The starting design is a 94-residue helical minibinder that sits against a PDZ domain-containing protein from Symbiodiniaceae, mainly through its first and third helices.

Target: MGNATCCSKDESSNTDLPEQKDAKPTAPETAVVEEAVAPQPRDGEFIIILDKTNGERLGMDVDHEDGRTLAVDAITGGLIEKWNMEHPEKALRPKDRIVEVNGLRGDVLQLVDECKKPKVLTIYVKRESPA

Starting design: SAELAELRRIIRRAYYRYLRRRARRRGGRASGFAMAPDEAMAAESEPIYRRVSERVRRALERGDADFARRVIVYLRIYGFDEAARRVERLLREQ

Predicted structure:
């Protein structure tokens, strides 16, 4: 499994992302939702939450085109299949785009590396075609 | 590009070949995996690097660093991290 499974075969993930725990970005440029409001998806996005703390594989094949996002190519099992069965209204599907993982957005390699980590993944998905 | 799509296919097939090999060992949950899974993944990284490196070098000779970066992403997507590091070194040496 490729990058959908980028986190399924981590050798203890030596990716050192010392994310500040409890780091609330002191937003230098405030968006309306920056303060006390819980993070909400942007227009056309929805959130899926996958618990990878036990090292389970995500179960998707991905592609990339723009250097910034991952394109879902196929669902192959794993945590995503379980999510889709439990949340059919927010099911991840082929041709969806992963735009953010755990606060990281805009760099496809950062998305890949974060998906490899054995932790809870909060994933923002953008769907361009209406269902 | 057609060449990039072909390299993705080659990398993806190597990954699925590795998964089939891993599944045959039974256990499914990487029983005994510390030695065998690491060795099997390493065994796949060397041949996959050999298959991609010539095309990456040619692209770099023509100044197409974007091609090399896209190959790195596919290698990282499919878990060939050592091969990806080797391509990254090629890119840095340009």
């Amino acid at each position: 499994m490729g990058n959908a499974t980028c986190c399924s075969k981590d050798e203890s993930s030596n990716t050192d992302l010392p994310e500040q725990k409890d780091a609330k970005p002191t937003a230098p440029e405030t968006a309306v939702v920056e303060e006390a409001v819980a993070p909400q998806p942007r227009d056309g996005e929805f959130i899926i939450i996958l618990d990878k703390t036990n090292g389970e594989r995500l179960g998707m094949d991905v592609d990339h085109e723009d250097g910034r996002t991952l394109a879902v190519d196929a669902i192959t099992g794993g945590l995503i299949e379980k999510w889709n069965m439990e949340h059919p209204e927010k099911a991840l599907r082929p041709k969806d785009r992963i735009v953010e993982v755990n606060g990281l957005r805009g760099d496809v390699l950062q998305l890949v590396d974060e998906c490899k980590k054995p932790k809870v993944l909060t994933i923002y998905v953008k769907r361009e075609s209406p269902a | 590009s057609a060449e990039l799509a072909e390299l993705r296919r080659i990398i993806r097939r190597a990954y699925y070949r590795y998964l089939r090999r891993r599944a045959r060992r039974r256990g499914g949950r990487a029983s005994g995996f510390a030695m065998a899974p690491d060795e099997a993944m390493a065994a796949e990284s060397e041949p996959i690097y050999r298959r991609v490196s010539e095309r990456v070098r040619r692209a770099l000779e023509r100044g197409d660093a974007d091609f090399a970066r896209r190959v790195i992403v596919y290698l990282r997507i499919y878990g060939f991290d050592e091969a990806a590091r080797r391509v990254e070194r090629l890119l840095r040496e340009q």

From helix 1, binder R8, R12 and Y16 meet an acidic patch formed by target D61, D63 and D73. Helix 3 lies along target residues 61 to 65 and reaches the target helix carrying V108, L109 and D113, while binder D81 in helix 4 pairs with target K116. All structures here, and all verdicts on binding, are computed rather than measured.

## Mutant 1: G32->R

Binder G32 sits in a loop with no steady target contact. The G32->R mutant's predicted binding is far weaker than that of the starting design. No reliable pose emerges, so contacts cannot explain this, though the loop may need glycine's flexibility.

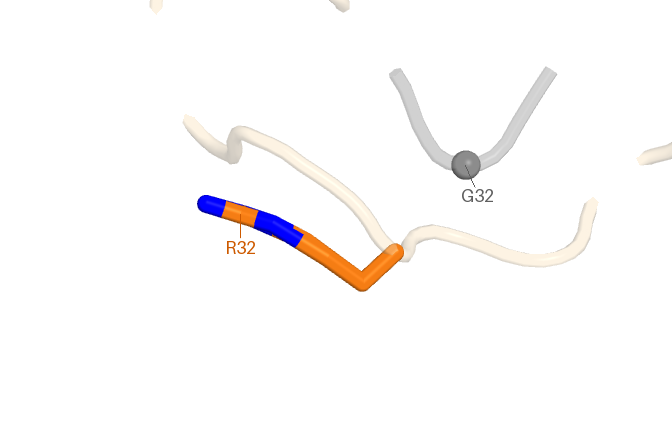
G32->R laid onto the earlier pose, with the old residue gray and the new one orange; target residues, blue in close-ups, are too distant to appear. The close-ups each come from a single predicted structure, whose polar contacts are dashed; the text goes by what most predictions agree on, which may be fewer bonds.

## Mutant 2: R8->M + Y18->W

In binder helix 1, R8 forms salt bridges with target D63 and D73 and hydrogen-bonds to the V62 backbone, while Y18 has no steady partner. Against the starting design, this mutant roughly ties on predicted affinity and is not kept. M8 only grazes D63, and W18 stays unengaged. The pose shifts, and binder R12 leaves D61 to take over the V62 and D73 contacts, which probably compensates.

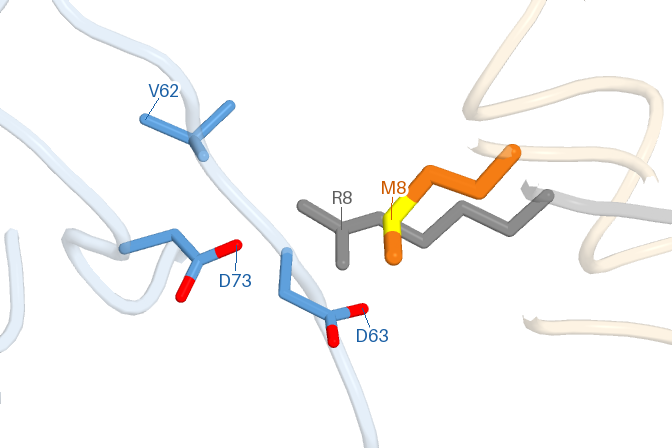
R8->M with target V62, D63 and D73.

## Mutant 3: F33->A

Binder F33, another loop residue, makes no lasting target contact in the starting pose. If F33->A is made, binding is predicted to be much poorer. The mutant cannot be placed with confidence, and the starting contacts do not reveal why the ring matters.

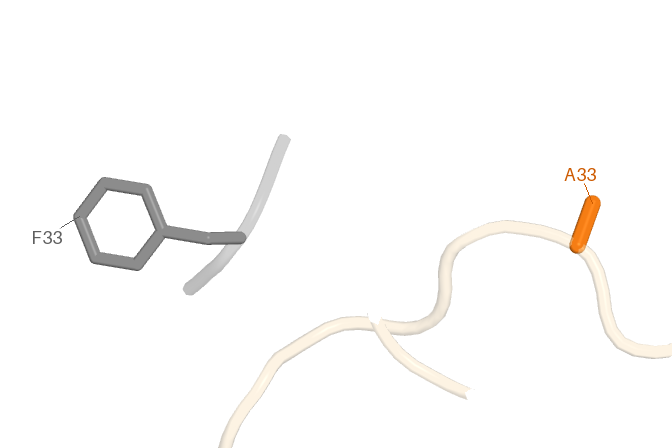
F33->A laid onto the earlier pose, with no target residue near enough to draw.

## Mutant 4: R22->Q + Y78->R

Binder R22 in helix 1 has no steady target partner, while Y78 in helix 3 hydrogen-bonds to target D61. The mutant shows poorer predicted binding and has no dependable pose. Arginine might seem a natural match for aspartate, but tyrosine's shape may matter more. Either replacement could be responsible.

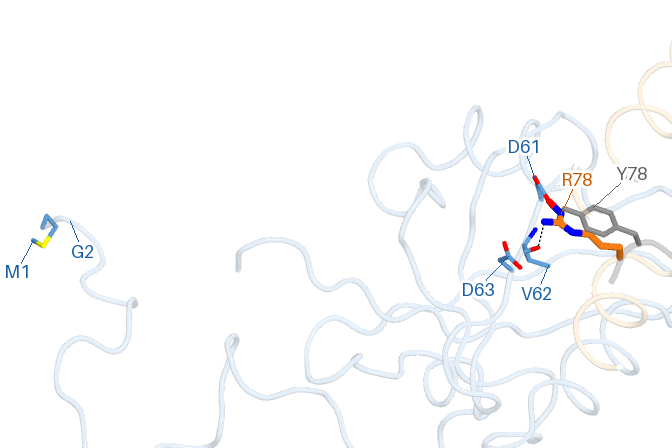
Y78->R with target residues including D61, V62 and D63.

## Mutant 5: A5->Q + G79->N

Neither binder A5 in helix 1 nor G79, in the loop after helix 3, steadily touches the target. With both replacements, the binder is predicted to bind far more tightly, and this becomes the best design so far.

Q5 hydrogen-bonds to target D63, and N79 to target K116. The pose also shifts, and the binder's F33 loop now rests against a hydrophobic patch. The new bonds and the loop's seating plausibly both help, but neither replacement can be credited alone.

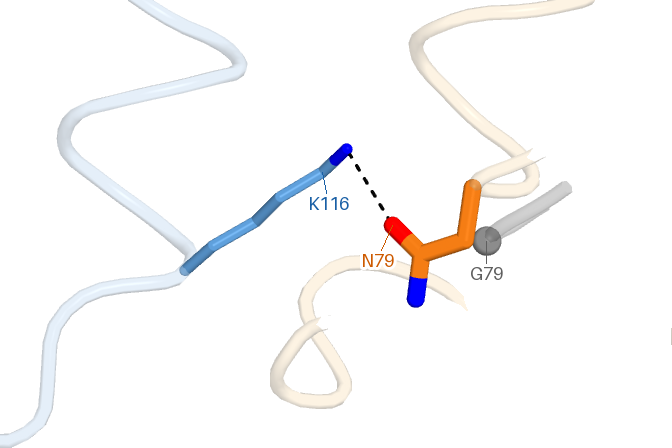
G79->N with target K116.

## Mutant 6: G32->R

In the design carrying Q5 and N79, binder G32 lightly brushes target M60. The predicted effect of G32->R here is to weaken binding. The pose moves and R32 finds no steady partner. As before, glycine may allow a loop shape that arginine disfavors.

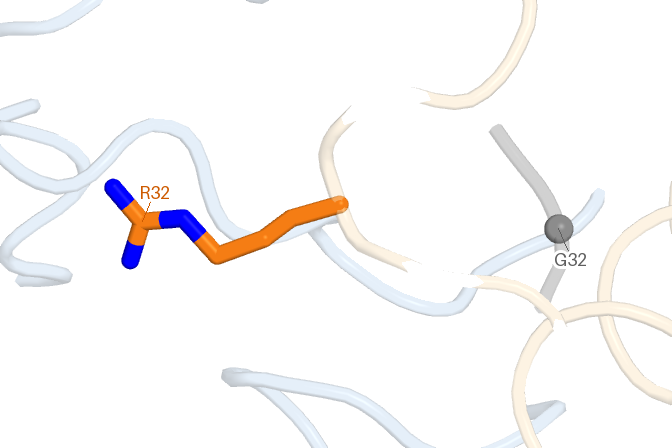
G32->R with the old binder laid onto the new pose and no target residue in range.

## Mutant 7: R70->K + R76->K

In binder helix 3, R70 holds target H64, while R76 leans on L109, has a backbone hydrogen bond with K116 and forms a salt bridge with D113. This mutant's computed binding is weaker than that of the best design so far. The lysines preserve these contacts except the D113 bridge. Arginine's longer reach at 76 may be what is missed, though the replacements are not separated.

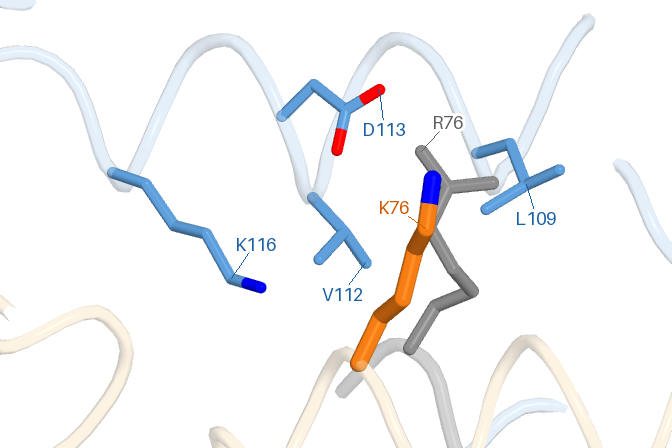
R76->K with target L109, V112, D113 and K116.

## Mutant 8: F33->L + Y74->W

Binder F33 now nestles among target M60, V62, L70, V112 and C115, its backbone bonded to that of M60. Y74 in helix 3 hydrogen-bonds to target D63 and packs against D63 and H64. Against the best design so far, the mutant loses heavily on predicted affinity.

The pose shifts and L33 disengages, while W74 keeps the hydrogen bond and the H64 packing. Binder R22 also ends up near the like-charged target R57. Losing the hydrophobic anchor seems the likeliest cause, though W74 may contribute.

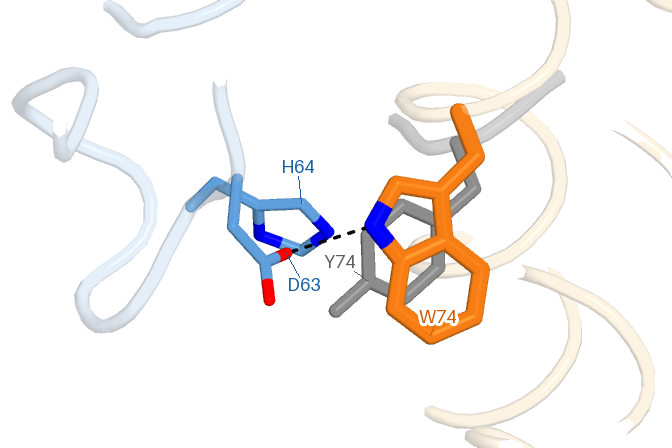
Y74->W with target D63 and H64.

## Mutant 9: R29->T + F33->M

In the binder's loop, R29 has no steady contact and F33 occupies the hydrophobic patch. If both are replaced, binding is expected to be poorer. Neither new residue holds the target in the shifted pose. Flexible methionine may be a poor substitute for a flat ring, although T29 could share the blame.

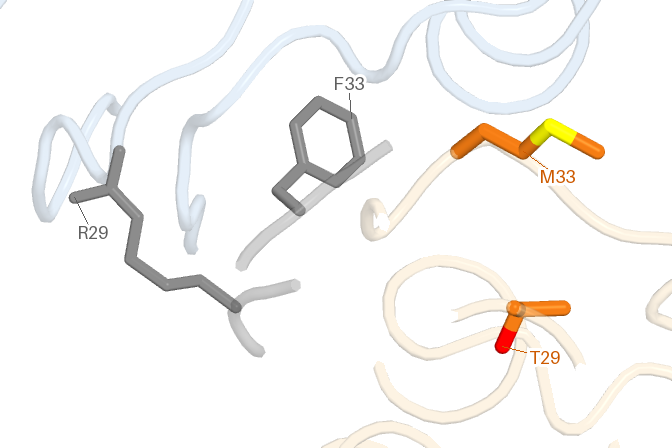
R29->T + F33->M with the old binder laid onto the new pose and no target residue in range.

## Mutant 10: Y16->E + R76->N

Binder Y16 in helix 1 now only skims target D61, while R76 bridges to target D113. The mutant shows poorer modelled binding. N76 retains the L109 and K116 contacts but loses the bridge, as lysine did, and E16 has no steady partner. Both the missing bridge and added negative charge near the acidic patch could hurt.

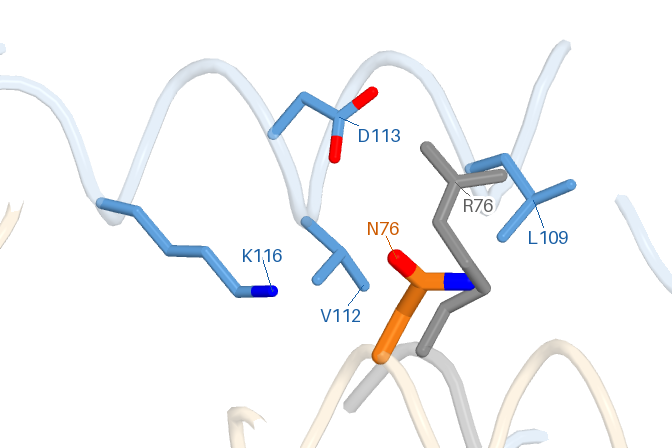
R76->N with target L109, V112, D113 and K116.

## Mutant 11: A36->S

Binder A36 lies in the F33 loop without steadily touching the target. Once it becomes serine, the binder is predicted to bind far more loosely. S36 is also unengaged, but the pose shifts and binder Y78 loses its hydrogen bond to target D61. The effect looks indirect, perhaps through the loop's shape.

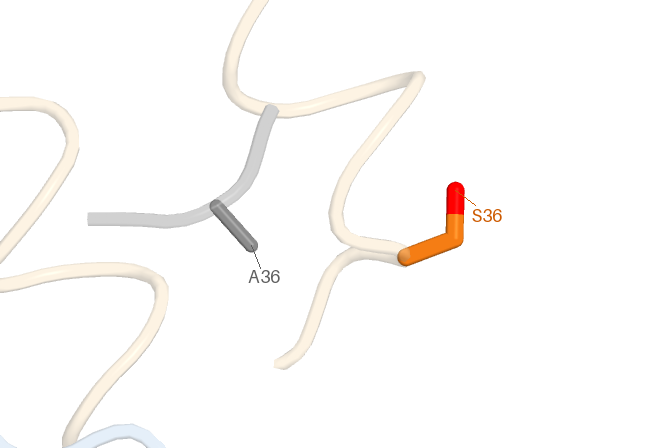
A36->S with the old binder laid onto the new pose and no target residue close enough to show.

## Mutant 12: M35->D

Next door, binder M35 makes only glancing contact with target K116. What M35->D does to predicted binding is strengthen it, so D35 joins Q5 and N79 in the best design so far. D35 itself still only grazes K116, but binder F33 gains packing against target L58. The aspartate may help seat the loop, or suit the nearby positive charge better than methionine does.

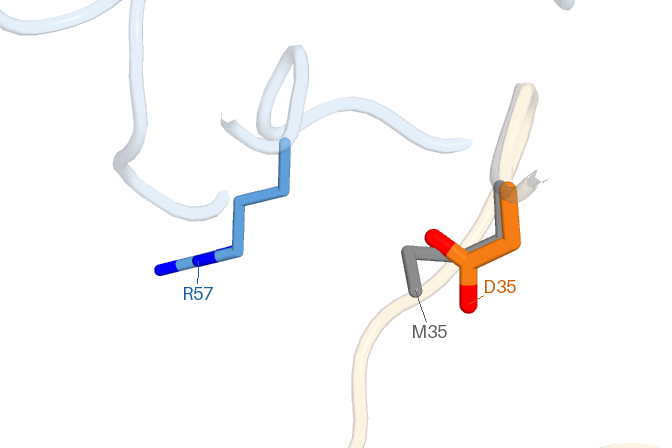
M35->D with target R57.

## Mutant 13: Y74->S + N79->D

Binder Y74 rests on target D63 and H64 and hydrogen-bonds to D63, while N79 bonds to target K116. This mutant's predicted binding is much weaker than that of the best design so far. S74 offers only a hydrogen bond to H64. D79 forms a salt bridge with K116, and binder F33 regains its backbone bond to target M60, but these gains apparently cannot offset the missing ring.

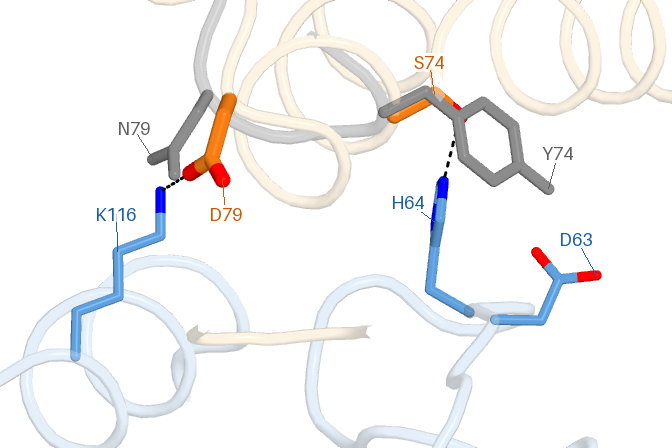
Y74->S + N79->D with target D63, H64 and K116.

## Mutant 14: F33->R + V73->I

Binder F33 covers the hydrophobic patch, and V73 in helix 3 touches target H64, V108 and L109. Against the best design so far, the mutant loses by a wide margin on computed affinity. I73 keeps valine's partners, but the pose shifts, R33 lets go, and binder A34 loses target K52, L58 and C115. A charged side chain probably cannot settle on this nonpolar surface.

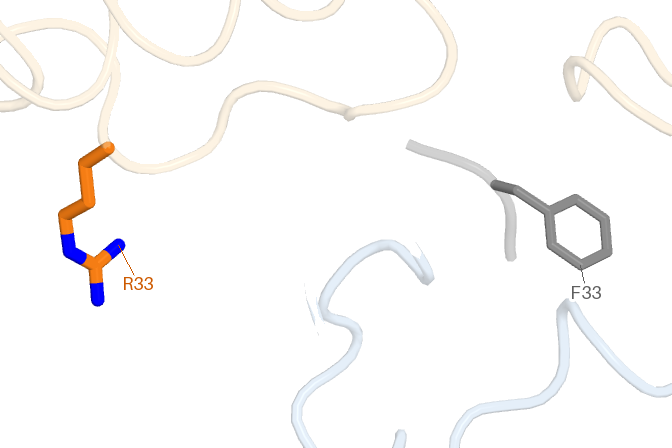
F33->R with the old binder laid onto the new pose and no target residue in range.

## Mutant 15: R8->K

Binder R8 now bridges target D61, D63 and D73 and bonds to the V62 backbone. With R8->K, binding is expected to be comparable, and R8 stays. K8 keeps the bridges to D63 and D73. Together with the earlier methionine mutant, this suggests a tolerant position, perhaps because binder R12 serves the same acidic patch.

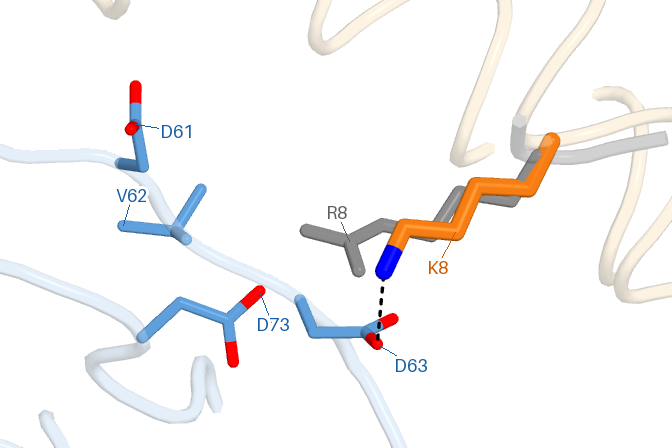
R8->K with target D61, V62, D63 and D73.

## Mutant 16: Y78->L

Binder Y78 hydrogen-bonds to target D61. The Y78->L mutant shows much poorer predicted binding. Leucine has no hydroxyl and makes no steady contact. Despite some new contacts nearby, binder R8, R12 and Y74 lose bonds to target V62, D61 and D63 respectively, so the tyrosine may organize a wider polar network.

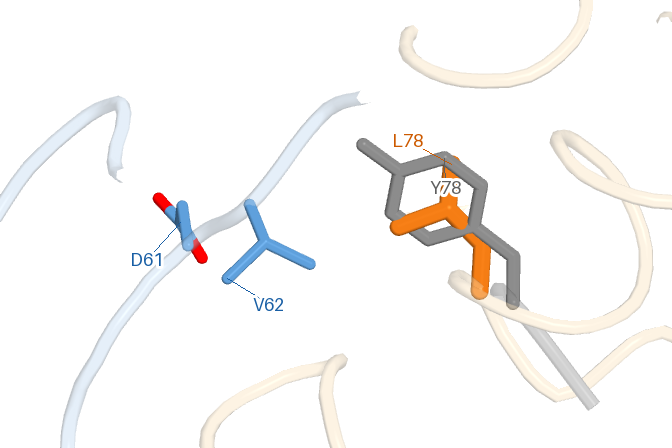
Y78->L with target D61 and V62.

## Mutant 17: Y74->A

Binder Y74 lays its ring against target D63 and H64 and hydrogen-bonds to D63. Once it is trimmed to alanine, the modelled binder holds the target far more loosely. A74 scarcely reaches H64, and binder R8 trades its bonds to target V62 and D73 for contact with H64. This single replacement supports the idea that tyrosine's bulk and hydrogen bond are needed here.

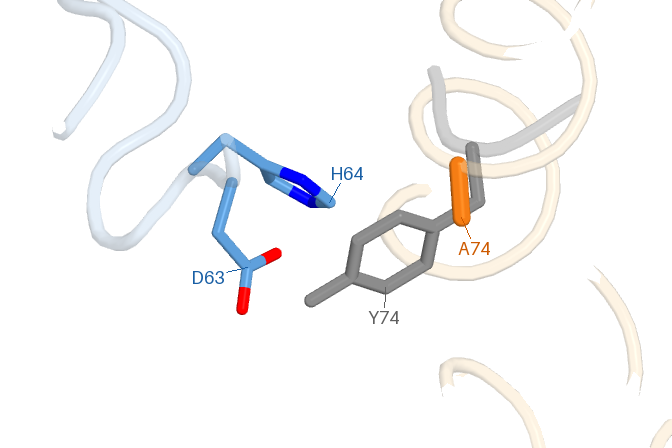
Y74->A with target D63 and H64.

## Mutant 18: D35->F + R70->Q

Binder D35 brushes target K116, while R70 holds target H64 and bonds to the E65 backbone. Together, the replacements are predicted to weaken binding. Q70 keeps H64 but loses E65. F35 reaches target P118, while binder F33 loses target M60, V62 and V112. The new ring may pull the loop off its anchor, a cost that added contacts from binder Q5 and Y78 do not seem to repay.

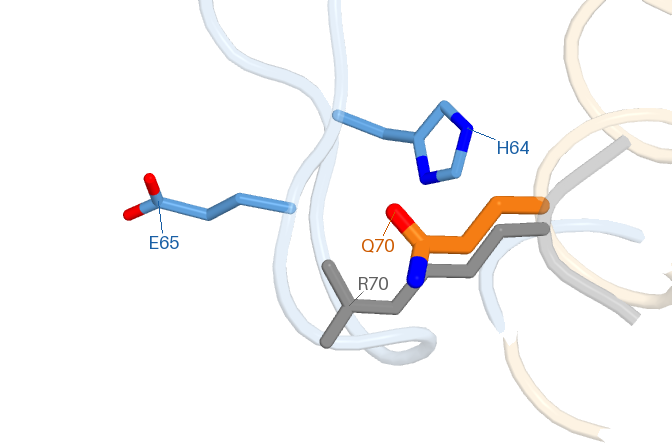
R70->Q with target H64 and E65.

## What this target wants

The best design overall is mutant 12, carrying A5->Q + M35->D + G79->N. It has a confidently modelled interface and is predicted to bind far better than the start.

Final design: SAELQELRRIIRRAYYRYLRRRARRRGGRASGFADAPDEAMAAESEPIYRRVSERVRRALERGDADFARRVIVYLRIYNFDEAARRVERLLREQ

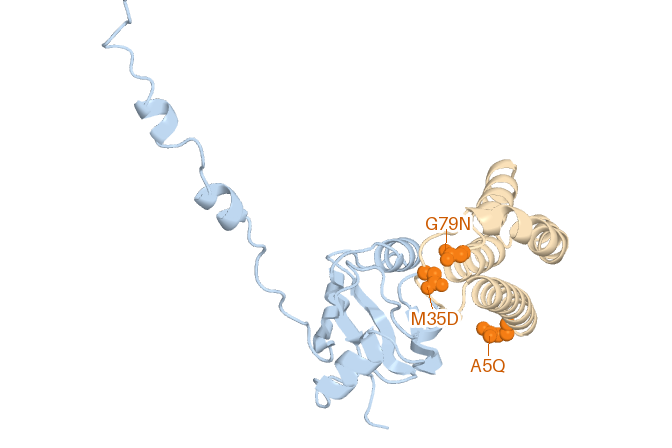
The final complex, with the target pale blue, the binder pale orange and side chains that differ from the start as orange spheres.

The predictions favor phenylalanine at binder position 33, against target L58, M60, V62, L70, V112 and C115, with A34 packed alongside. In the surrounding loop they favor G32, D35 and A36, even though these hardly touch the target.

On binder helix 3, they favor tyrosines at 74 and 78 to hydrogen-bond with target D63 and D61, beside the nonpolar V73 and I77. Arginines at 70 and 76 also seem preferred, reaching target E65 and D113, although that evidence comes from paired replacements.

Binder R8 and R12 supply positive charge to the acidic patch, with some latitude at 8, while N79 and D81 meet target K116. Q5 and N79 are supported only as a pair, and Q5's hydrogen bond does not persist in the final model.

The predictions argue against swapping out the ring at 33, shrinking either interface tyrosine on helix 3, or treating a loop residue as free to change just because it has no contacts.